Designing a minibinder against RecX

The site on RecX, a regulatory protein from Bacillota, poses a problem of mixed chemistry. Acidic and basic side chains lie among aliphatic and aromatic ones on a largely helical surface, so a binder must cover nonpolar patches while accommodating charges of both signs.

Target sequence: MAEITGITPQIKDKERCNIEVDGRFFCGMKLETVVKHRLKVGVAVSEEALSRMQLESEKLTALDKALTFITASMKTEKDIRAYLRKKGYLEDISDYVVEKMRSYGYLDDAAYARAYAEHAGKRKGSRLIAMELRQKGVSDEAIEEALSSVSGEADAAYTLLTKYLRGKKTDKATFSKAYRHLLSKGFDYDTARAALERLRGEEDFDGEDGLGADGAEDGADGADGEDT

Starting binder, 86 residues: SKDEEKAEKTQAEILLGYKRALKAGKAGSPEEVFKQIIAQLEAADFKIVEPQLNDNLILVIFAAKGKDPNDPDNEYVFALYAPLPQ

A model of the two together, with the target as the first chain:
């Protein structure tokens, strides 16, 4: 048995204190843990018991840091584990934190994937979104579920296509480049092709039904000259 | 225990909300934050045992309702720490 001879706040981390045993520094510990176990100067405690309490305290410290980490934005489990690893925590502590944050509803990879896919789906195709979510450690099941609820991918591809073609010739080489650009943004083959067919169908329809085919309708693209 | 799980969850909720307010620059004075934390614990059906605000920290000792917070065998005494707002 050893005697606690000092409990003093840490200078840089006031939520923690230094525990002194038999006149010597033993460990740092969160105030919450000190209070829970009623540790005070003059209390006799085994060093084994203090070591167990220190582990409990490190778990609470890691959880507090993870709560701070999520203040600005949602995180995935992979993000949390990488953050804690960078802070020097071992996997048993990271497992504790992940379990607690899941149970509180602060960590949910499927919810992250749904939010990301909905936001990114306005500018990116499903293949790129899926790749980015895999890099975030999201499961294939959660990725599939998130992508199944995304709408407007065809409109996103068409919008990106019309932006890419603004001020450019409408020839075969330009359309081939535009097609590859859509693929680079993660749109699949059928979605990119459908966007091109939509653009061509609208031009053909105007030219066929209009009061004159504007074979130079690039010049009628008034948005070109107005970008300045 | 059920009371311990409830206390831990409540502390996490309070601290996350406070940390977000700090990050947004919308936390109040130390006294306002202190009163808010006490009110949140009471709203979650906890009894305040020893509320402490000083120049260094906010610390609130609290207990499960219906327990003697001064009983040395009471395993349901908890503490919430929060840093001062800047």
């Amino acid at each position: 048995m050893a005697e606690i001879t000092g409990i003093t706040p840490q200078i840089k981390d006031k939520e923690r204190c230094n525990i002194e045993v038999d006149g010597r520094f033993f460990c740092g510990m969160k105030l919450e843990t000190v209070v829970k176990h009623r540790l005070k100067v003059g209390v006799a405690v085994s060093e084994e018991a203090l070591s167990r309490m220190q582990l409990e305290s490190e778990k609470l410290t890691a959880l507090d840091k993870a709560l701070t980490f999520i203040t600005a934005s949602m995180k995935t489990e992979k993000d949390i584990r990488a953050y804690l690893r960078k802070k020097g925590y071992l996997e048993d502590i990271s497992d504790y934190v992940v379990e607690k944050m899941r149970s509180y509803g602060y960590l949910d990879d499927a919810a992250y994937a749904r939010a990301y896919a909905e936001h990114a789906g306005k500018r990116k195709g499903s293949r790129l979104i899926a790749m980015e979510l895999r890099q975030k450690g999201v499961s294939d099941e959660a990725i599939e579920e998130a992508l199944s609820s995304v709408s407007g991918e065809a409109d996103a591809a068409y919008t990106l296509l019309t932006k890419y073609l603004r001020g450019k010739k409408t020839d075969k080489a330009t359309f081939s480049k535009a097609y590859r650009h859509l693929l680079s943004k993660g749109f699949d083959y059928d979605t990119a092709r459908a966007a091109l067919e939509r653009l061509r169908g609208e031009e053909d329809f105007d030219g066929e039904d209009g009061l004159g085919a504007d074979g130079a309708e690039d010049g009628a693209d008034g948005a070109d000259g107005e970008d300045t | 225990s059920k009371d311990e799980e409830k206390a831990e969850k409540t502390q996490a909720e309070i601290l996350l909300g406070y940390k977000r307010a700090l990050k947004a620059g919308k936390a109040g004075s130390p006294e306002e934050v202190f009163k808010q934390i006490i009110a949140q614990l009471e709203a979650a059906d906890f009894k305040i045992v020893e509320p402490q605000l000083n120049d260094n920290l906010i610390l609130v000792i609290f207990a499960a309702k219906g327990k003697d917070p001064n009983d040395p065998d009471n395993e349901y005494v908890f503490a919430l720490y929060a840093p001062l707002p800047q």

All structures and outcomes here are predictions from models, untested in the laboratory. Mutations are always in the binder, and each mutant is compared with the reference, the best design so far.

1. Problem: What follows from Lys19→Arg in helix 1, Asn56→Ser in a loop and Leu80→Phe in strand 3? Solution: The set is computed to be strongly unfavorable. No reliable binding mode emerges. In the reference, Lys19 forms a salt bridge with target Asp64 and a hydrogen bond with target Thr68, Asn56 hydrogen-bonds to target Lys14, and Leu80 grazes target Glu32. Arginine keeps the charge but changes its geometry, though any of the mutations could be responsible.

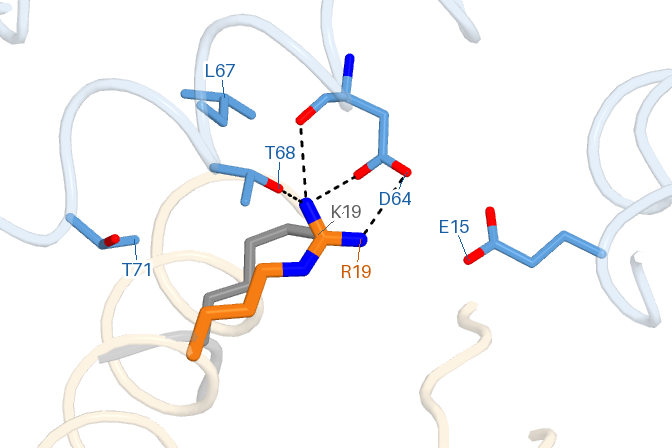
Lys19→Arg near target Asp64, Leu67 and Thr68, with the old side chain gray, the new one orange and target residues blue. Throughout, dashed lines are the polar contacts of just the one model drawn; only those that persist from model to model count as bonds in the text.

2. Problem: How do Glu8→Leu in helix 1 and Ala79→Arg and Leu80→Ala in strand 3 fare together? Solution: They are predicted to diminish binding sharply. The binder's placement becomes uncertain. Leucine cannot keep Glu8's salt bridge to target Lys100, and arginine may be too bulky where Ala79 meets target Glu32 and Val35.

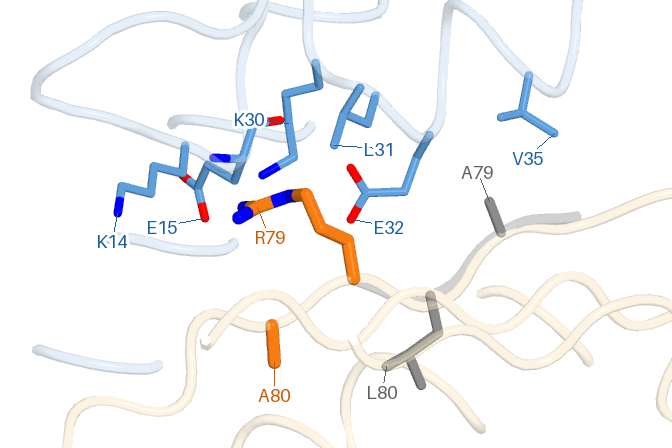
Ala79→Arg and Leu80→Ala laid onto the reference pose, near target Leu31, Glu32 and Val35.

3. Problem: What does Lys19→Thr do alone? Solution: It is computed to be highly unfavorable. The model finds no convincing complex. Lysine lays its hydrocarbon stem on target Leu67 and Thr68 and offers its charge to target Asp64. Short, neutral threonine presumably cannot do both jobs.

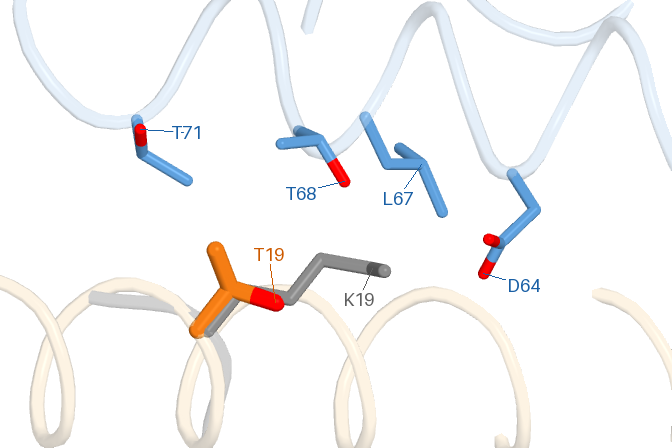
Lys19→Thr laid onto the reference pose, near target Asp64, Leu67 and Thr68.

4. Problem: What comes of Lys9→Glu and Lys23→Arg in helix 1, with Leu41→Ile in helix 2? Solution: The trio is predicted to boost binding and becomes the reference. Position 9 still rests on target Tyr104, position 23 still lies against target Thr71 and Ala72, and position 41 makes no lasting contact. Binder Glu8 gains a hydrogen bond to target Tyr96, but the credit cannot be assigned to one mutation.

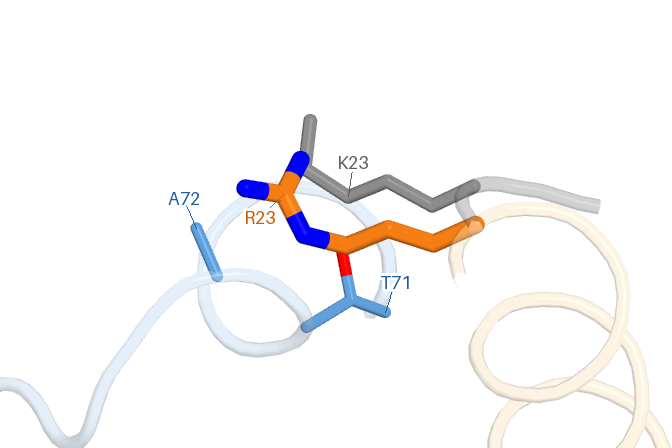
Lys23→Arg beside target Thr71 and Ala72.

5. Problem: How does helix 1 respond to Glu5→Gln, Lys19→Arg and Arg23→Gly? Solution: Predicted binding diminishes greatly. No pose is dependable. Glutamine lacks the charge for Glu5's salt bridge to target Lys100, glycine removes the side chain covering target Thr71 and Ala72, and Lys19 is replaced again. Each could contribute.

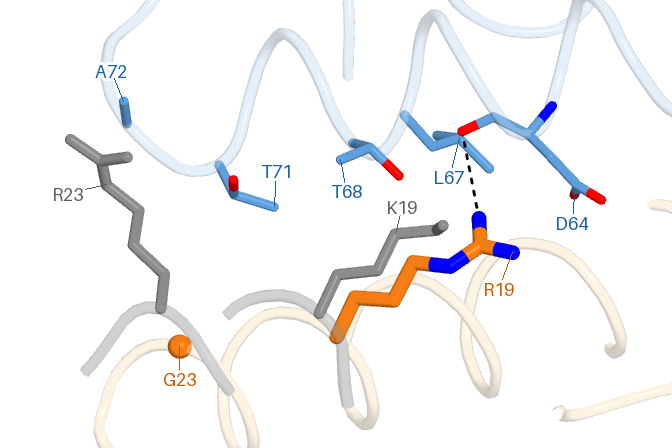
Lys19→Arg and Arg23→Gly near target Asp64, Thr68, Thr71 and Ala72.

6. Problem: What is the effect of Lys19→Ala and Arg20→Tyr, with Tyr81→Trp in strand 3? Solution: The combination is computed to be very unfavorable. The complex is left ill-defined. Losing Lys19's salt bridge may be enough, although the new rings could also disturb Arg20's site on target Thr71 and Tyr81's on target Glu15 and Glu32.

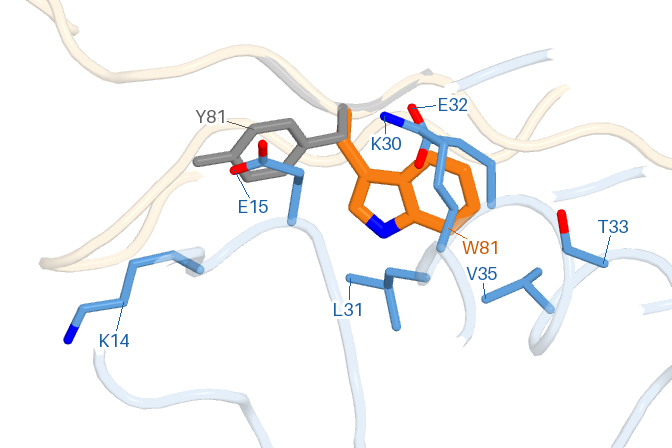
Tyr81→Trp laid onto the reference pose, near target Lys14, Glu15 and Glu32.

7. Problem: What happens with Val60→Ile in strand 2? Solution: This mutation is predicted to diminish binding. Neither side chain touches the target consistently, so the contacts offer no explanation.

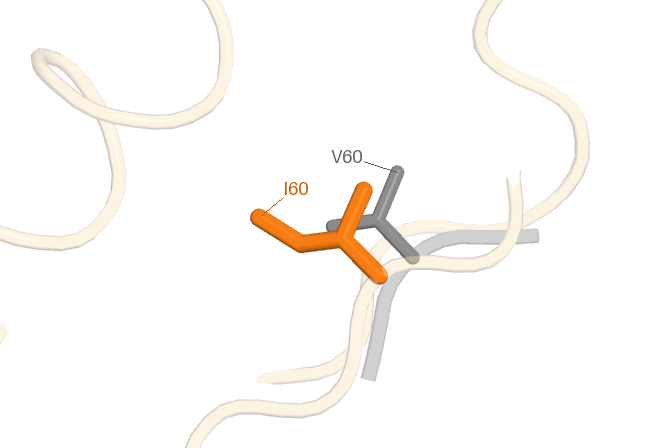
Val60→Ile, with no target residue close enough to draw.

8. Problem: How does the binder fare with Leu16→Val in helix 1, Pro69→Lys in a loop and Leu80→Phe? Solution: The mutant is computed to be far less favorable. Its position on the target is unresolved. Leu16 sits on a hydrophobic patch formed by target Leu67, Ile70 and Tyr106, which shorter valine may cover poorly. Pro69 and Leu80 make only glancing contacts, but their replacements may also matter.

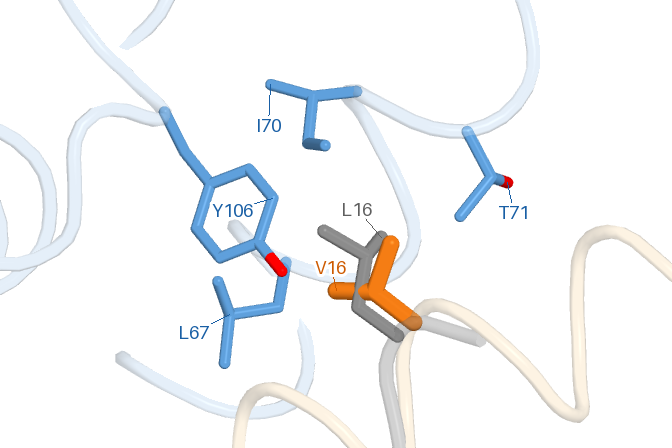
Leu16→Val near target Leu67, Ile70 and Tyr106.

9. Problem: What results from Gln11→Ala in helix 1, Asn56→Gly and Leu59→Val in strand 2? Solution: Together they are predicted to diminish binding severely. No clear docking arrangement remains. Gln11 and Asn56 only brush the target in this reference, whereas Leu59 lies against target Leu31. Trimming that nonpolar contact is one possible cause.

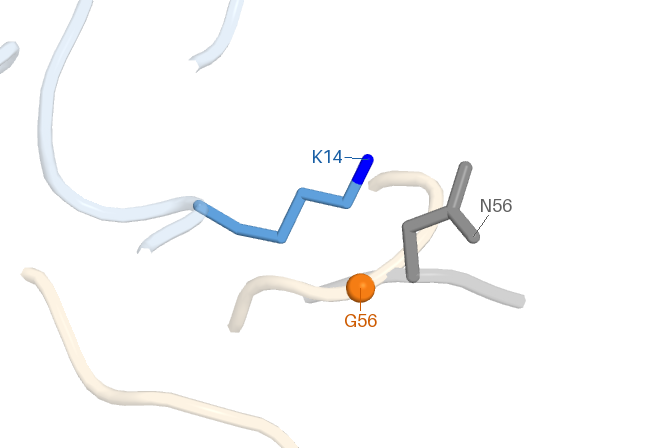
Asn56→Gly beside target Lys14.

10. Problem: What does Glu42→Lys in helix 2 do? Solution: The charge reversal is computed to be unfavorable. Position 42 has no stable target contact before or after, leaving the cause unclear.

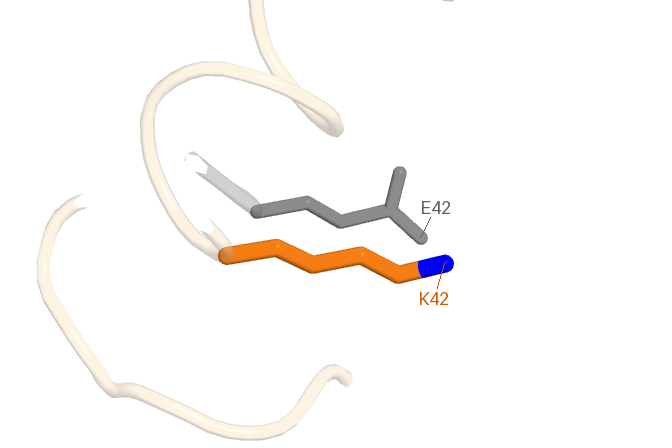
Glu42→Lys, with no target residue within drawing range.

11. Problem: What follows from Glu8→Ser, Glu13→Asn and Leu16→Lys, all in helix 1? Solution: A large drop in binding is predicted. The binder adopts another pose, in which none of these positions holds the target. Gone are Glu8's hydrogen bond to target Tyr96, Glu13's light touch on target Tyr106 and Leu16's hydrophobic contacts. A charge at position 16 plausibly suits that patch poorly.

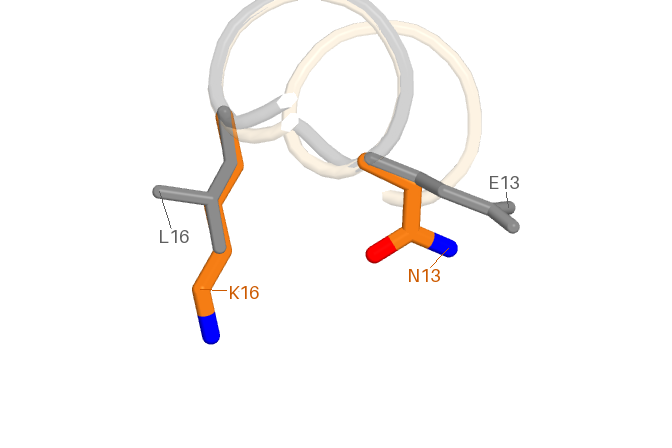
Leu16→Lys and Glu13→Asn, with the old binder laid onto the new pose and no target residue close enough to draw.

12. Problem: How does Ala79→Asp fare by itself? Solution: It is computed to be strongly unfavorable. The model cannot place the binder with confidence. Alanine fits against target Glu32 and Val35, where aspartate would put a larger, negative group beside an acid and a hydrophobe. Crowding and repulsion are both plausible.

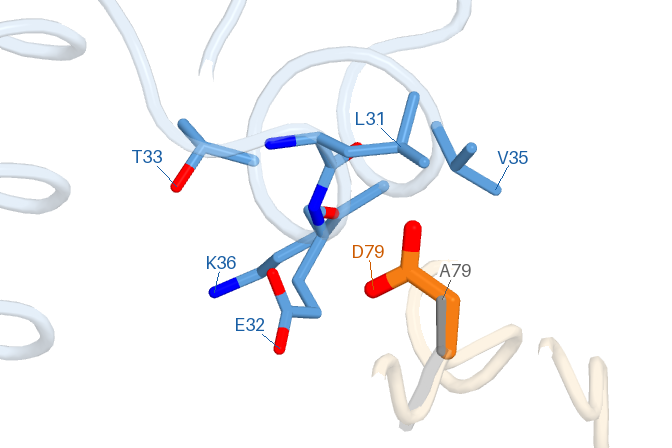
Ala79→Asp laid onto the reference pose, near target Glu32 and Val35.

13. Problem: What about Asn56→Asp? Solution: Predicted binding is essentially unchanged, and the reference stays. A faint contact with target Lys14 becomes closer packing and a salt bridge. The cost of stripping water from both charges may cancel the attraction.

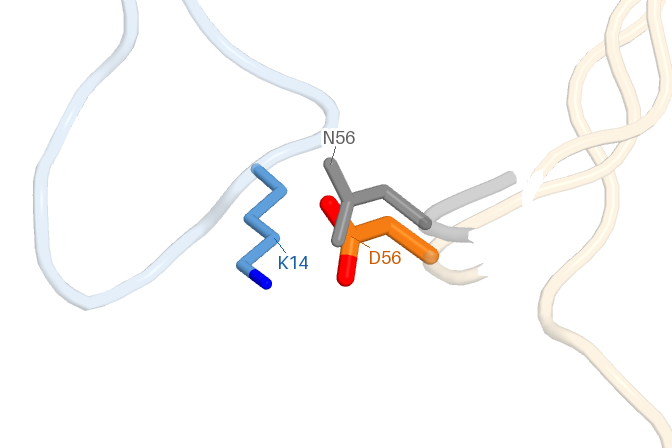
Asn56→Asp beside target Lys14.

14. Problem: What comes of Glu4→Leu in helix 1, Lys19→Leu and Leu80→Met? Solution: The set is predicted to diminish binding greatly. No trustworthy pose is found. The leucines cannot form the salt bridges from Glu4 to target Lys36 and from Lys19 to target Asp64. This may outweigh any relief from removing Glu4's charge near target Glu56, while Leu80 had little contact to lose.

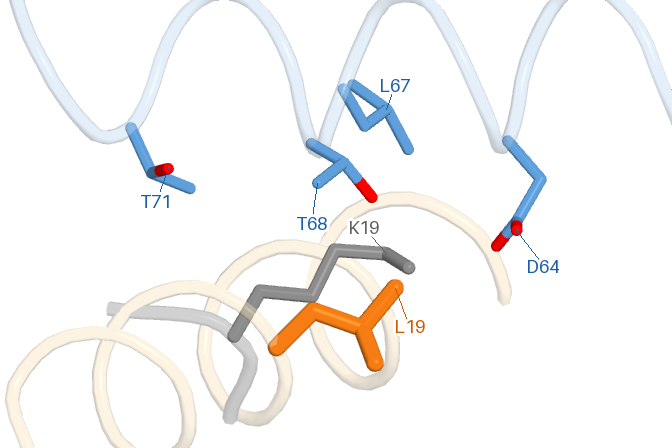
Lys19→Leu laid onto the reference pose, near target Asp64, Leu67 and Thr68.

15. Problem: What is the effect of Glu75→Gln in strand 3? Solution: It is computed to be favorable and is carried into the new reference. Glutamate made no lasting contact, whereas the neutral amide hydrogen-bonds to target Arg38. Binder Leu15, Lys19 and Leu59 gain packing on target Leu67, Asp64 and Val35, respectively, and binder Glu4 no longer lies close to target Glu56. The bond from binder Glu8 to target Tyr96 and the contact of binder Ala79 with target Val35 are lost. The benefit may therefore reflect a wider resettling.

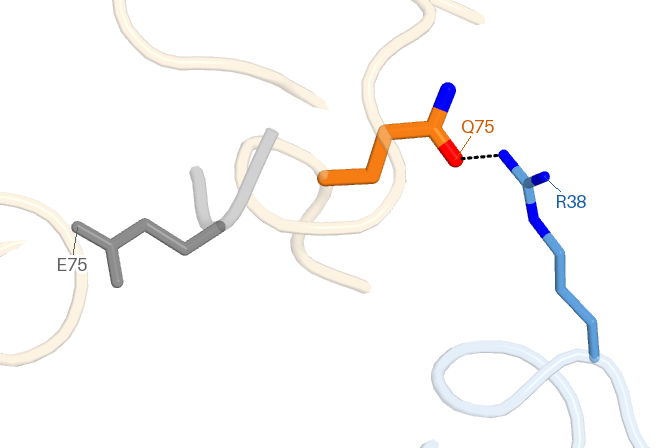
Glu75→Gln near target Arg38, with the old binder laid onto the new pose.

16. Problem: How does Lys19→Asn fare? Solution: It is predicted to diminish binding sharply. Asparagine keeps the hydrogen bond to target Thr68 and touches target Thr71, but loses the salt bridge to target Asp64 and the packing on target Leu67. A hydrogen bond apparently cannot replace lysine's reach and charge.

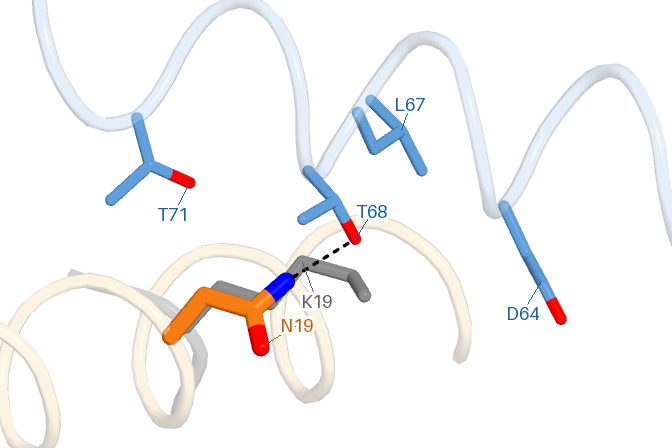
Lys19→Asn near target Asp64, Leu67, Thr68 and Thr71.

17. Problem: What happens with Glu13→Asp, Leu59→Lys and Ala79→Val? Solution: This mutant is computed to be highly unfavorable. The pose changes, and all three positions lose hold of the target. Leu59 had covered target Val35, while Ala79 had packed against target Glu32 and made a backbone hydrogen bond to it. Added charge at 59 or bulk at 79 may dislodge the sheet.

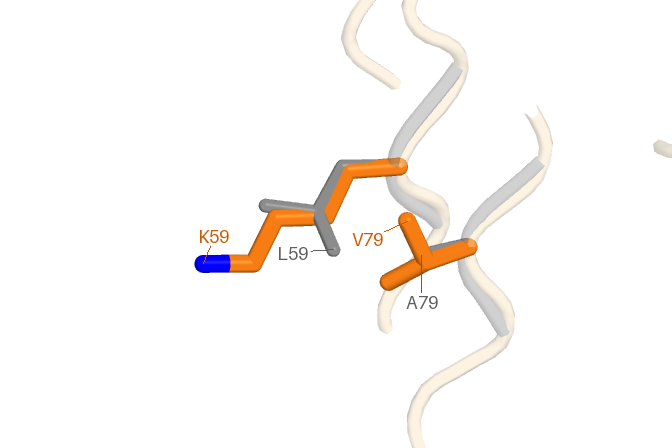
Ala79→Val and Leu59→Lys, with the old binder laid onto the new pose and no target residue close enough to draw.

18. Problem: What follows from Glu4→Arg, Leu15→Gly and Leu16→Phe in helix 1? Solution: They are predicted to diminish binding. Phe16 keeps the hydrophobic patch and adds target Thr71, but Arg4 loses the salt bridge to target Lys36 and Gly15 leaves target Leu67. Binder Lys19 also loses its packing on target Asp64 and Leu67 and its hydrogen bond to target Thr68. Phenylalanine's own effect cannot be separated from these losses.

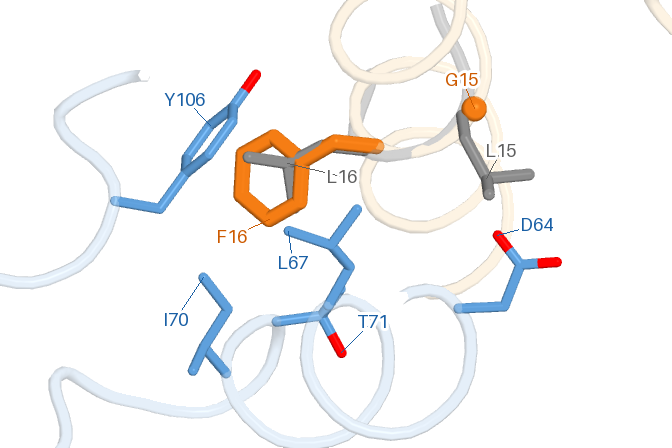
Leu16→Phe and Leu15→Gly near target Leu67, Ile70, Thr71 and Tyr106.

The best design is mutant 15, carrying Lys9→Glu, Lys23→Arg, Leu41→Ile and Glu75→Gln. It is predicted to bind far better than the starting design, with a confidently modelled interface.

Final sequence: SKDEEKAEETQAEILLGYKRALRAGKAGSPEEVFKQIIAQIEAADFKIVEPQLNDNLILVIFAAKGKDPNDPDNQYVFALYAPLPQ

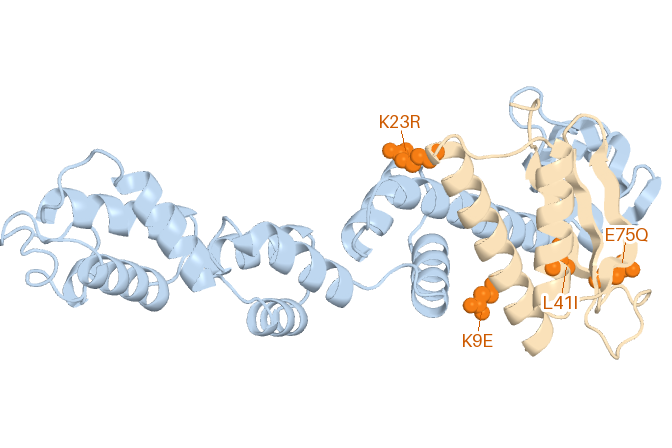
The final complex, with the target pale blue, the binder pale orange and side chains that differ from the start shown as orange spheres.

The predictions favor a binder that engages RecX with both helix 1 and its sheet. On the helix, the clearest preference is for Lys19, long and positive, spanning target Asp64, Leu67 and Thr68. Nonpolar Leu15 and Leu16 cover the patch around target Leu67, and acidic Glu4 and Glu8 pair with target Lys36 and Lys100, though these positions were only varied in combination. Glu9 and Ala12 rest on target Tyr104, and Arg20 and Arg23 on target Thr71.

On the sheet, the predictions favor small Ala79 against target Glu32 and neutral, polar Gln75 beside target Arg38. Nonpolar Leu57, Leu59, Ile61 and Val77 cover target Leu31 and Val35, while aromatic Tyr81 meets target Lys14 and Glu15. The models argue against shortening or neutralizing Lys19, enlarging or charging Ala79 and, more tentatively, putting charges on the hydrophobic patches. They also caution that a new salt bridge need not help, and that mutations away from the interface can still carry a cost.